The starting design is a nanobody that lies across a SET domain-containing protein from Chitinophagales, gripping it with CDR3 on one side and with CDR2 and the framework on the other.

Target: MELLENQLTVKISTLPNAGKGLFTKKAIIKGDKIVEYTGKITTWKEVEHTEGTNPYIFYVNKNHVIDASKDESSIAKYANDARGLTRITGLVNNTEFVEEGTRVFLIATKDIPKGGEIFVGYGKEYWDTVKFNMKIDKDAAAKKAAGTKKKKKKAKK

Starting nanobody: QVQLVESGGGLVQAGGSLRLSCAASGSISSFFLIGWYRQAPGKQRELVAVIRNNGNTAYADSVEGRSTISSDNAKNTVYLQLSSLKPEDTAVYYCNAKLSPFLLSLGGGQYWGQGTQVTVSS

The predicted pose of the binder on its target:
Amino acid sequence: MELLENQLTVKISTLPNAGKGLFTKKAIIKGDKIVEYTGKITTWKEVEHTEGTNPYIFYVNKNHVIDASKDESSIAKYANDARGLTRITGLVNNTEFVEEGTRVFLIATKDIPKGGEIFVGYGKEYWDTVKFNMKIDKDAAAKKAAGTKKKKKKAKK
Amino acid sequence: QVQLVESGGGLVQAGGSLRLSCAASGSISSFFLIGWYRQAPGKQRELVAVIRNNGNTAYADSVEGRSTISSDNAKNTVYLQLSSLKPEDTAVYYCNAKLSPFLLSLGGGQYWGQGTQVTVSS
Repeated sequence: MELLENQLTVKISTLPNAGKGLFTKKAIIKGDKIVEYTGKITTWKEVEHTEGTNPYIFYVNKNHVIDASKDESSIAKYANDARGLTRITGLVNNTEFVEEGTRVFLIATKDIPKGGEIFVGYGKEYWDTVKFNMKIDKDAAAKKAAGTKKKKKKAKK
Repeated sequence: QVQLVESGGGLVQAGGSLRLSCAASGSISSFFLIGWYRQAPGKQRELVAVIRNNGNTAYADSVEGRSTISSDNAKNTVYLQLSSLKPEDTAVYYCNAKLSPFLLSLGGGQYWGQGTQVTVSS
């Protein structure tokens, strides 16, 4: 089945500091099935996940994990979330992830003009995890800095 | 299949304390983040506290200084100690466990408990 992959291109995202983004060369109509989230099919047990170094994992179930990290033909991984940590007035998500069995697709939720960037929501749970990790790291750094000040005060006495 | 079961909720007077427990049916050491969330009537579910698999923690501003999250890997249990309780702490408290920090999914990769009610009277 042909998707719209031949009209897509990867270039620097319009979101600041988001790296690469996914764009369309031709208009896309609401409801269009755009591209599949492809990668190495593996299991949760086999994929490295505990250090948080691979941002290109789509979890379908414990026996079907899509790892796009080293698959250069996988372009769906470059679709950014317009409603993540950085938000720009006028930029909104225009697709969603849809599971069909164990396969995952981007489907247009609104029309996307020629030259437009493709944005997809990653979900509240994804961004909550990112934010909580950032808060943990910030709080750990603050505790380390406070401990240094106590040692400095103790040494002056 | 991991199941999370919360306990320790109930009715408590303002200024009191509660210890909530989240017992897992499997090993909690396999999760990246375990946390406590709460939802008051008519409000969105919000973070209370999280613990990472390396032991580091974070707290919502509303409970900072009066809450402690901890884990006991041998008992597969995560605890939330709340003190100096206020009427605004009244909510259903939920335990959540997440498999990974950067995981796209449509509902997989995390587990929720059914919740335990905390009611703080004046």

Numbering is sequential along each chain, with no antibody scheme applied. The leucine-rich CDR3 rests on the target's W44, its I57–Y59 and F97–E99 strands, and nearby aromatics. CDR2 and the framework cover a helical stretch bearing target F132, N133, K135, I136 and D137. All structures and binding effects here are computed and would need confirming by experiment. Each candidate is built on, and compared with, the best design so far, called the reference.

Once V50→I and A58→V are introduced in CDR2, the nanobody becomes a much weaker predicted binder. V50 touches target F132 and I136, and A58 touches K135 and I136. The enlarged pair may crowd this helix, but the candidate has no reliable pose to check.

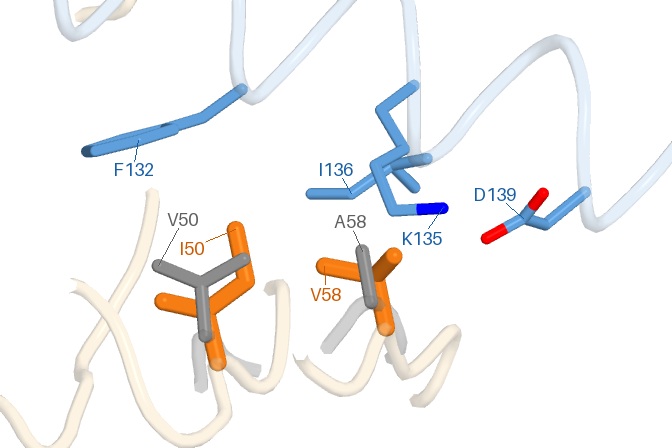
V50→I and A58→V near target F132, K135 and I136, with old side chains gray, new ones orange and target residues blue. Here and below, any dashes link polar atoms that lie close in one sampled model; only those that persist from model to model count as bonds in the text.

Swapping in F102→L and G107→N in CDR3 is expected to strengthen binding. F102 lies against target P55, Y126 and V130, whereas the smaller leucine settles along T53, N54 and P55. N107 only grazes target E99, where glycine had no steady partner. Binder S105 also gains a hydrogen bond to the target's Y59 backbone, and L33 meets F132. The credit cannot be divided, and both substitutions enter the reference.

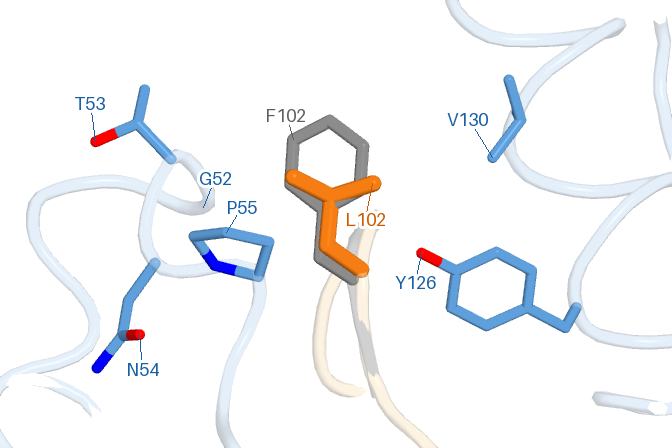
F102→L beside target T53, N54, P55, Y126 and V130.

Y59→F in CDR2, compared with the reference, is predicted to preserve affinity. The tyrosine's backbone hydrogen-bonds to target K135, while the phenylalanine merely brushes K135 and F132. Binder E64 gains a salt bridge to K135, perhaps offsetting contacts lost at F132 and N133. The hydroxyl seems dispensable, and the reference stays.

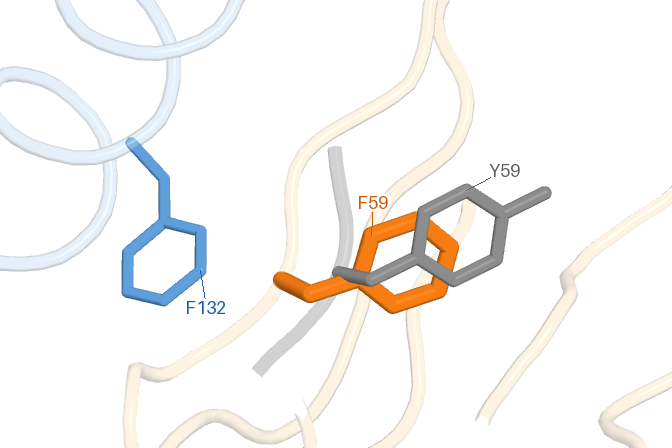
Y59→F near target F132.

With V50→Q and L104→Y introduced, modelled binding becomes far weaker, and no dependable pose emerges. In the reference, V50 touches target I136, and L104 nests among target Y37, F58, F97, Y122 and Y126, its backbone hydrogen-bonded to I57 and Y59. Tyrosine may overfill that aromatic pocket, and glutamine brings a polar group to a greasy contact.

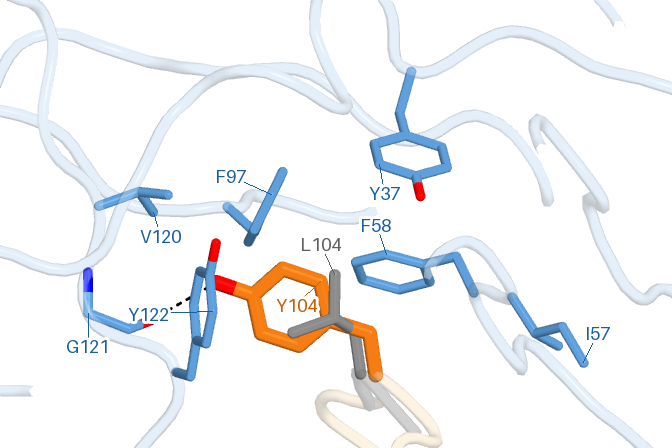
L104→Y among target Y37, I57, F58, F97 and Y122.

Swapping in L33→D and L103→A should, by the prediction, leave a much weaker binder. L33 in CDR1 touches target F132, and L103 covers target W44, I57 and Y59. The candidate cannot be placed reliably, but a charge beside phenylalanine and a loss of hydrophobic bulk are both plausible costs.

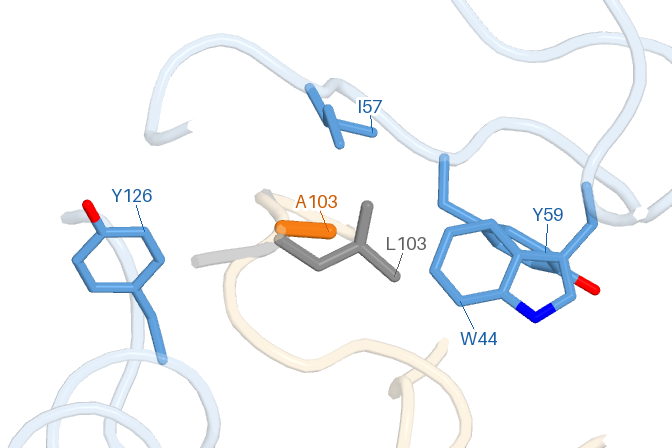
L103→A beside target W44, I57 and Y59.

R52→H with S100→L is predicted to reduce affinity sharply. R52 in CDR2 hydrogen-bonds to target N133, lies on I136 and forms a salt bridge with D137. Histidine still reaches N133 and I136, but loses the salt bridge and the bond to the N133 backbone. L100 adds target H49 and G52 to serine's contact with W44. The missing charge pair is a reasonable suspect, though it is not tested alone.

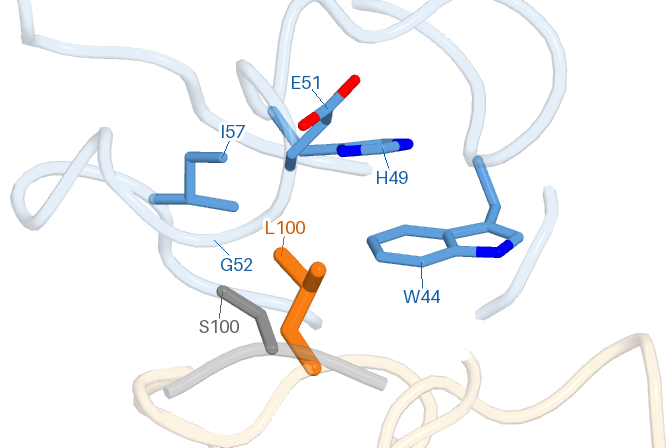
S100→L near target W44, H49 and G52.

Once S105→V is introduced in CDR3, the nanobody becomes a far weaker binder in the model. Valine still touches target Y59 but cannot make serine's hydrogen bond to its backbone. A small polar residue evidently suits this strand edge better than a branched, nonpolar one.

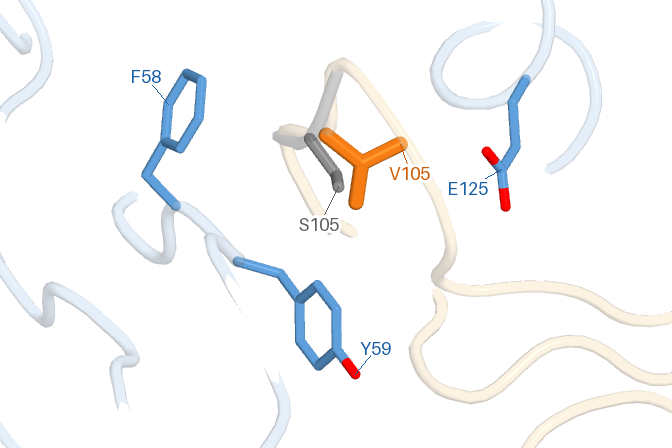
S105→V beside target F58, Y59 and E125.

Swapping in F32→Y and Y59→F gives a stronger predicted binder. Y32 in CDR1 keeps phenylalanine's contact with target N133 and adds a hydrogen bond to it. F59 again trades the backbone bond to K135 for a light touch. Binder Y37 moves from target F132 to hydrogen-bond with D128, and R45 makes a backbone bond to K124. Since Y59→F alone was neutral, Y32 probably supplies the gain. Both are carried forward.

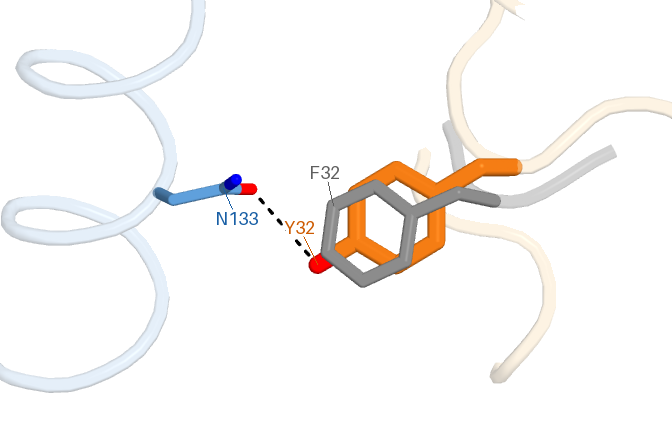
F32→Y beside target N133.

G108→T in CDR3, set against this new reference, is predicted to lower affinity greatly. Glycine just brushes target Y59, and threonine finds no steady partner. The framework also loses its bonds to D128 and K124. So slight a local contact hardly explains the result; the loop may need glycine's backbone freedom.

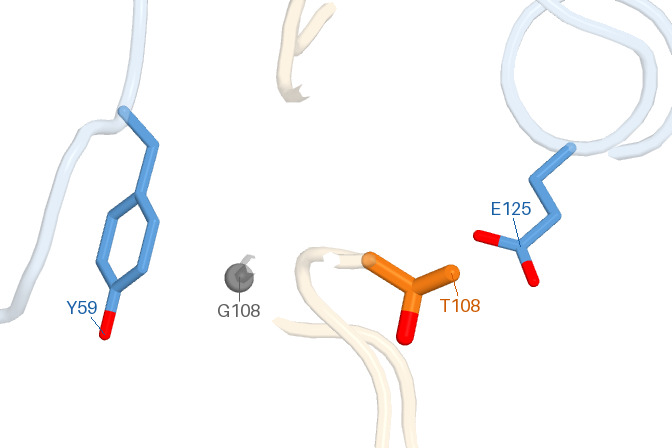
G108→T near target Y59 and E125.

Once L103→S and Q110→R are in place, computed binding becomes much weaker. Serine still touches target W44 and I57 but no longer reaches Y59. Arginine adds a salt bridge to glutamine's contact with target E125, while the framework loses its hold on D128. The new charge pair apparently cannot make up for the thinner hydrophobic cover.

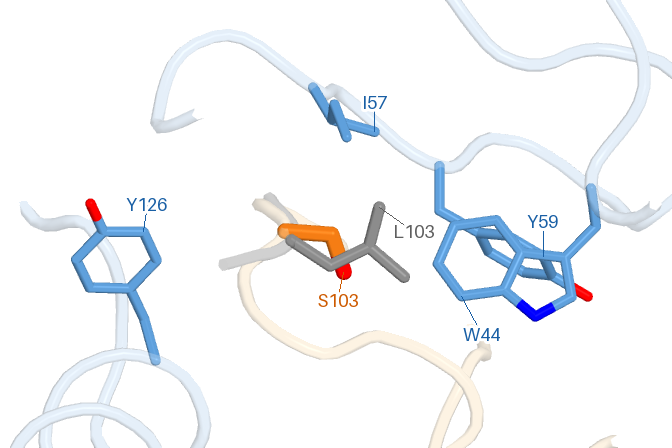
L103→S beside target W44, I57 and Y59.

Swapping in A58→L and L99→F is expected to leave a far weaker binder. L58 adds target F132 to alanine's contacts with K135 and I136. F99 keeps leucine's contact with W44 but loses target Y59, and the framework bonds to D128 and K124 disappear. Either larger side chain could be nudging the nanobody out of position.

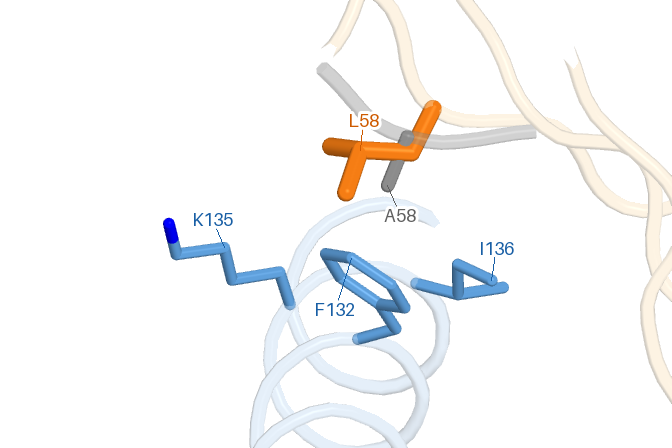
A58→L against target F132, K135 and I136.

L99→H with S100→Y is predicted to reduce affinity. Histidine, like phenylalanine, holds target W44 but lets go of Y59. Tyrosine reaches beyond serine's W44 contact to G52 and I57 and hydrogen-bonds to the N54 backbone, while binder Y37 loses its bond to D128. Leucine may simply span W44 and Y59 better than a flat ring does.

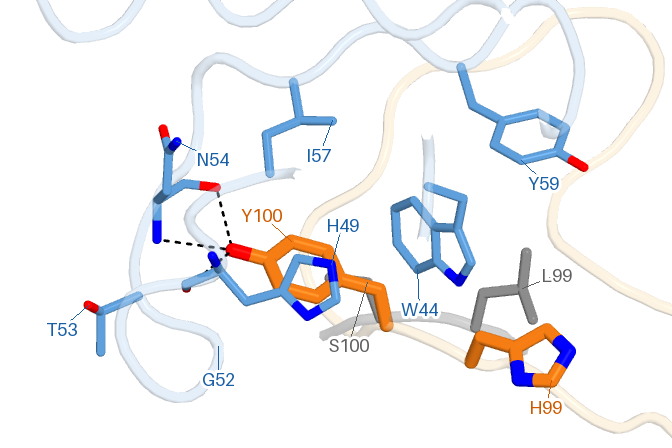
L99→H and S100→Y near target W44, G52, N54, I57 and Y59.

Once L103→M and L106→H are introduced, predicted binding falls steeply and the pose becomes uncertain. The leucines normally cover target W44, I57 and Y59, and the F97–E99 strand, respectively. Methionine is hydrophobic but more flexible, and histidine is more polar, so either could loosen the fit.

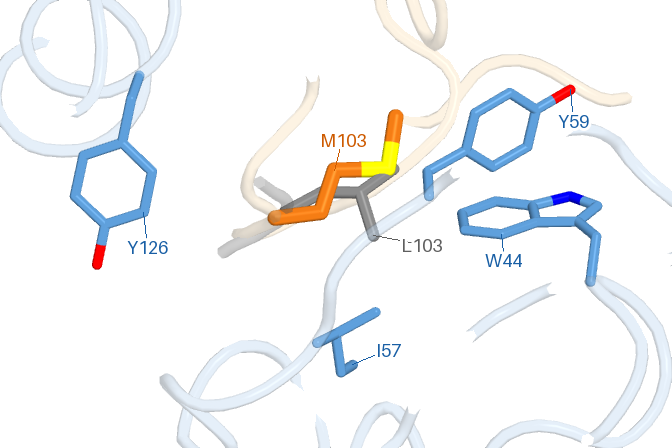
L103→M beside target W44, I57 and Y59.

Swapping in R52→V and L104→S leaves a much weaker binder in the model, with no trustworthy pose. Valine cannot reproduce arginine's bonds to target N133 and D137, and serine would leave the aromatic pocket largely empty. Either loss might suffice.

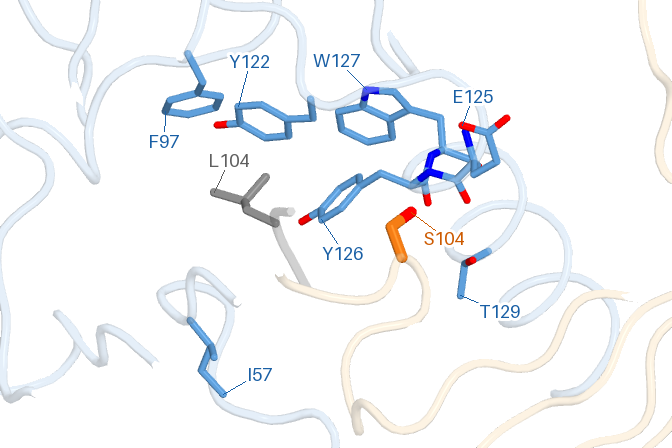
L104→S, laid onto the earlier design's pose, near target I57, F97, Y122 and Y126.

L99→E with L104→S is predicted to cut affinity severely, again without a settled pose. Glutamate would put a charge where leucine meets target W44 and Y59, on top of vacating the pocket. Both tyrosine and serine at 104 suggest a need for a mid-sized hydrophobe, though neither is tried alone.

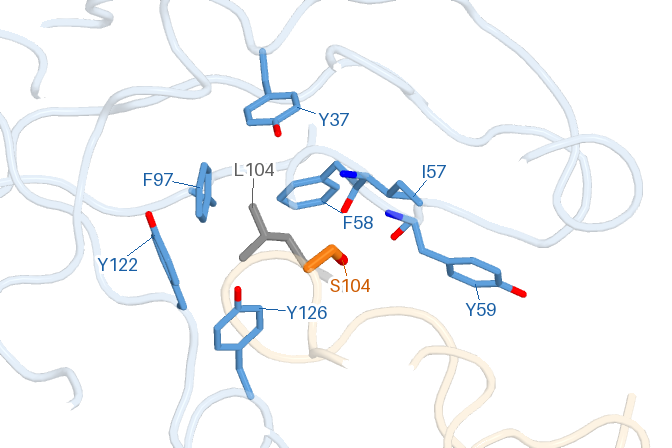
L104→S, laid onto the earlier design's pose, among target Y37, F58, F97, Y122 and Y126.

Once K98→R is introduced at the base of CDR3, the nanobody becomes a tighter predicted binder. Lysine rests on target E125 and T129; arginine keeps the E125 contact and hydrogen-bonds to T129, plausibly thanks to its longer reach and extra donors. Binder D61 gains a salt bridge to K135. R52 and S105 lose their bonds to the target backbone, so that bond alone may not explain serine's advantage at 105. This candidate becomes the reference.

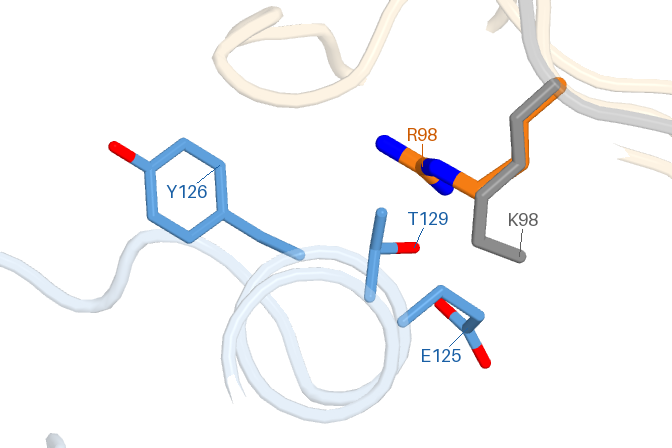
K98→R beside target E125, Y126 and T129.

Swapping in L102→A and G108→I is expected to weaken binding greatly, and the candidate has no convincing placement. Alanine would give up much of leucine's cover of target T53, P55 and Y126. Isoleucine, like threonine earlier, may restrict the loop where glycine skims target Y59.

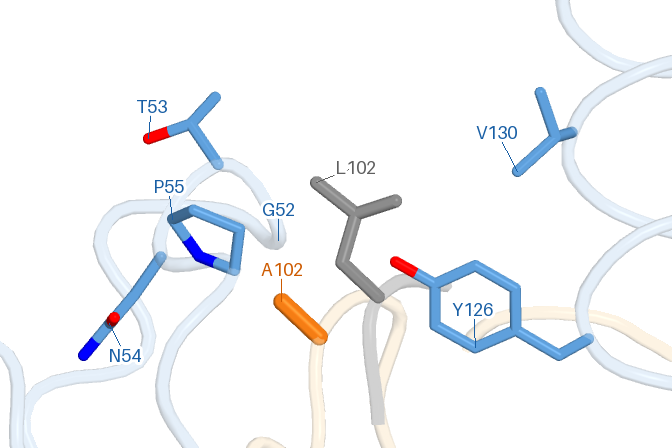
L102→A, laid onto the earlier design's pose, near target T53, P55 and Y126.

The best design overall carries F32→Y, Y59→F, K98→R, F102→L and G107→N. It is predicted to bind far better than the start, with a confidently modelled interface.

Final nanobody: QVQLVESGGGLVQAGGSLRLSCAASGSISSFYLIGWYRQAPGKQRELVAVIRNNGNTAFADSVEGRSTISSDNAKNTVYLQLSSLKPEDTAVYYCNARLSPLLLSLNGGQYWGQGTQVTVSS

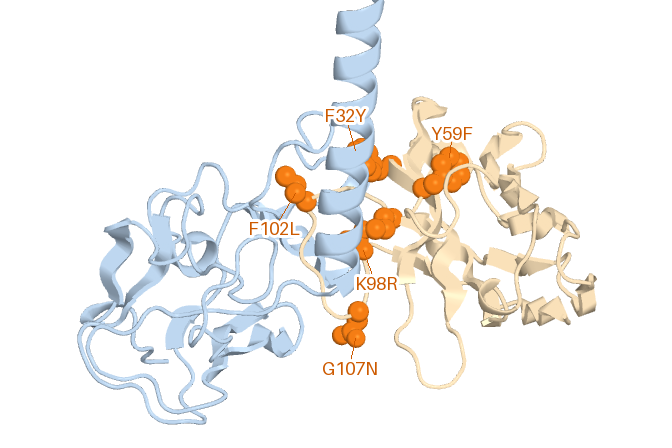
The whole final complex, with the target pale blue, the binder pale orange and side chains that differ from the start as orange spheres.

For this target, the predictions favor a CDR3 of leucines over the hydrophobic surface. L104 fills the aromatic pocket while its backbone pairs with the target's I57–Y59 strand. L99 and L103 cover target W44 and Y59, L102 meets P55 and Y126, and L106 lies along F97–E99. The loop does best with serine at 105 and glycine at 108.

Along the target's helical face, the predictions favor well-placed polar partners: binder Y32 and R52 for N133, R52 for D137, R98 for T129, Y37 for D128, and D61 and E64 for K135. Small nonpolar V50 and A58 suit the patch around F132 and I136, and binder position 59 accepts tyrosine or phenylalanine.

They argue against shrinking the final design's CDR3 leucines or exchanging them for rings or polar groups, removing the charge at 52, enlarging 50 or 58, and branching 105 or 108. Of these warnings, only those for 105 and 108 rest on single substitutions; the others are inferred from pairs.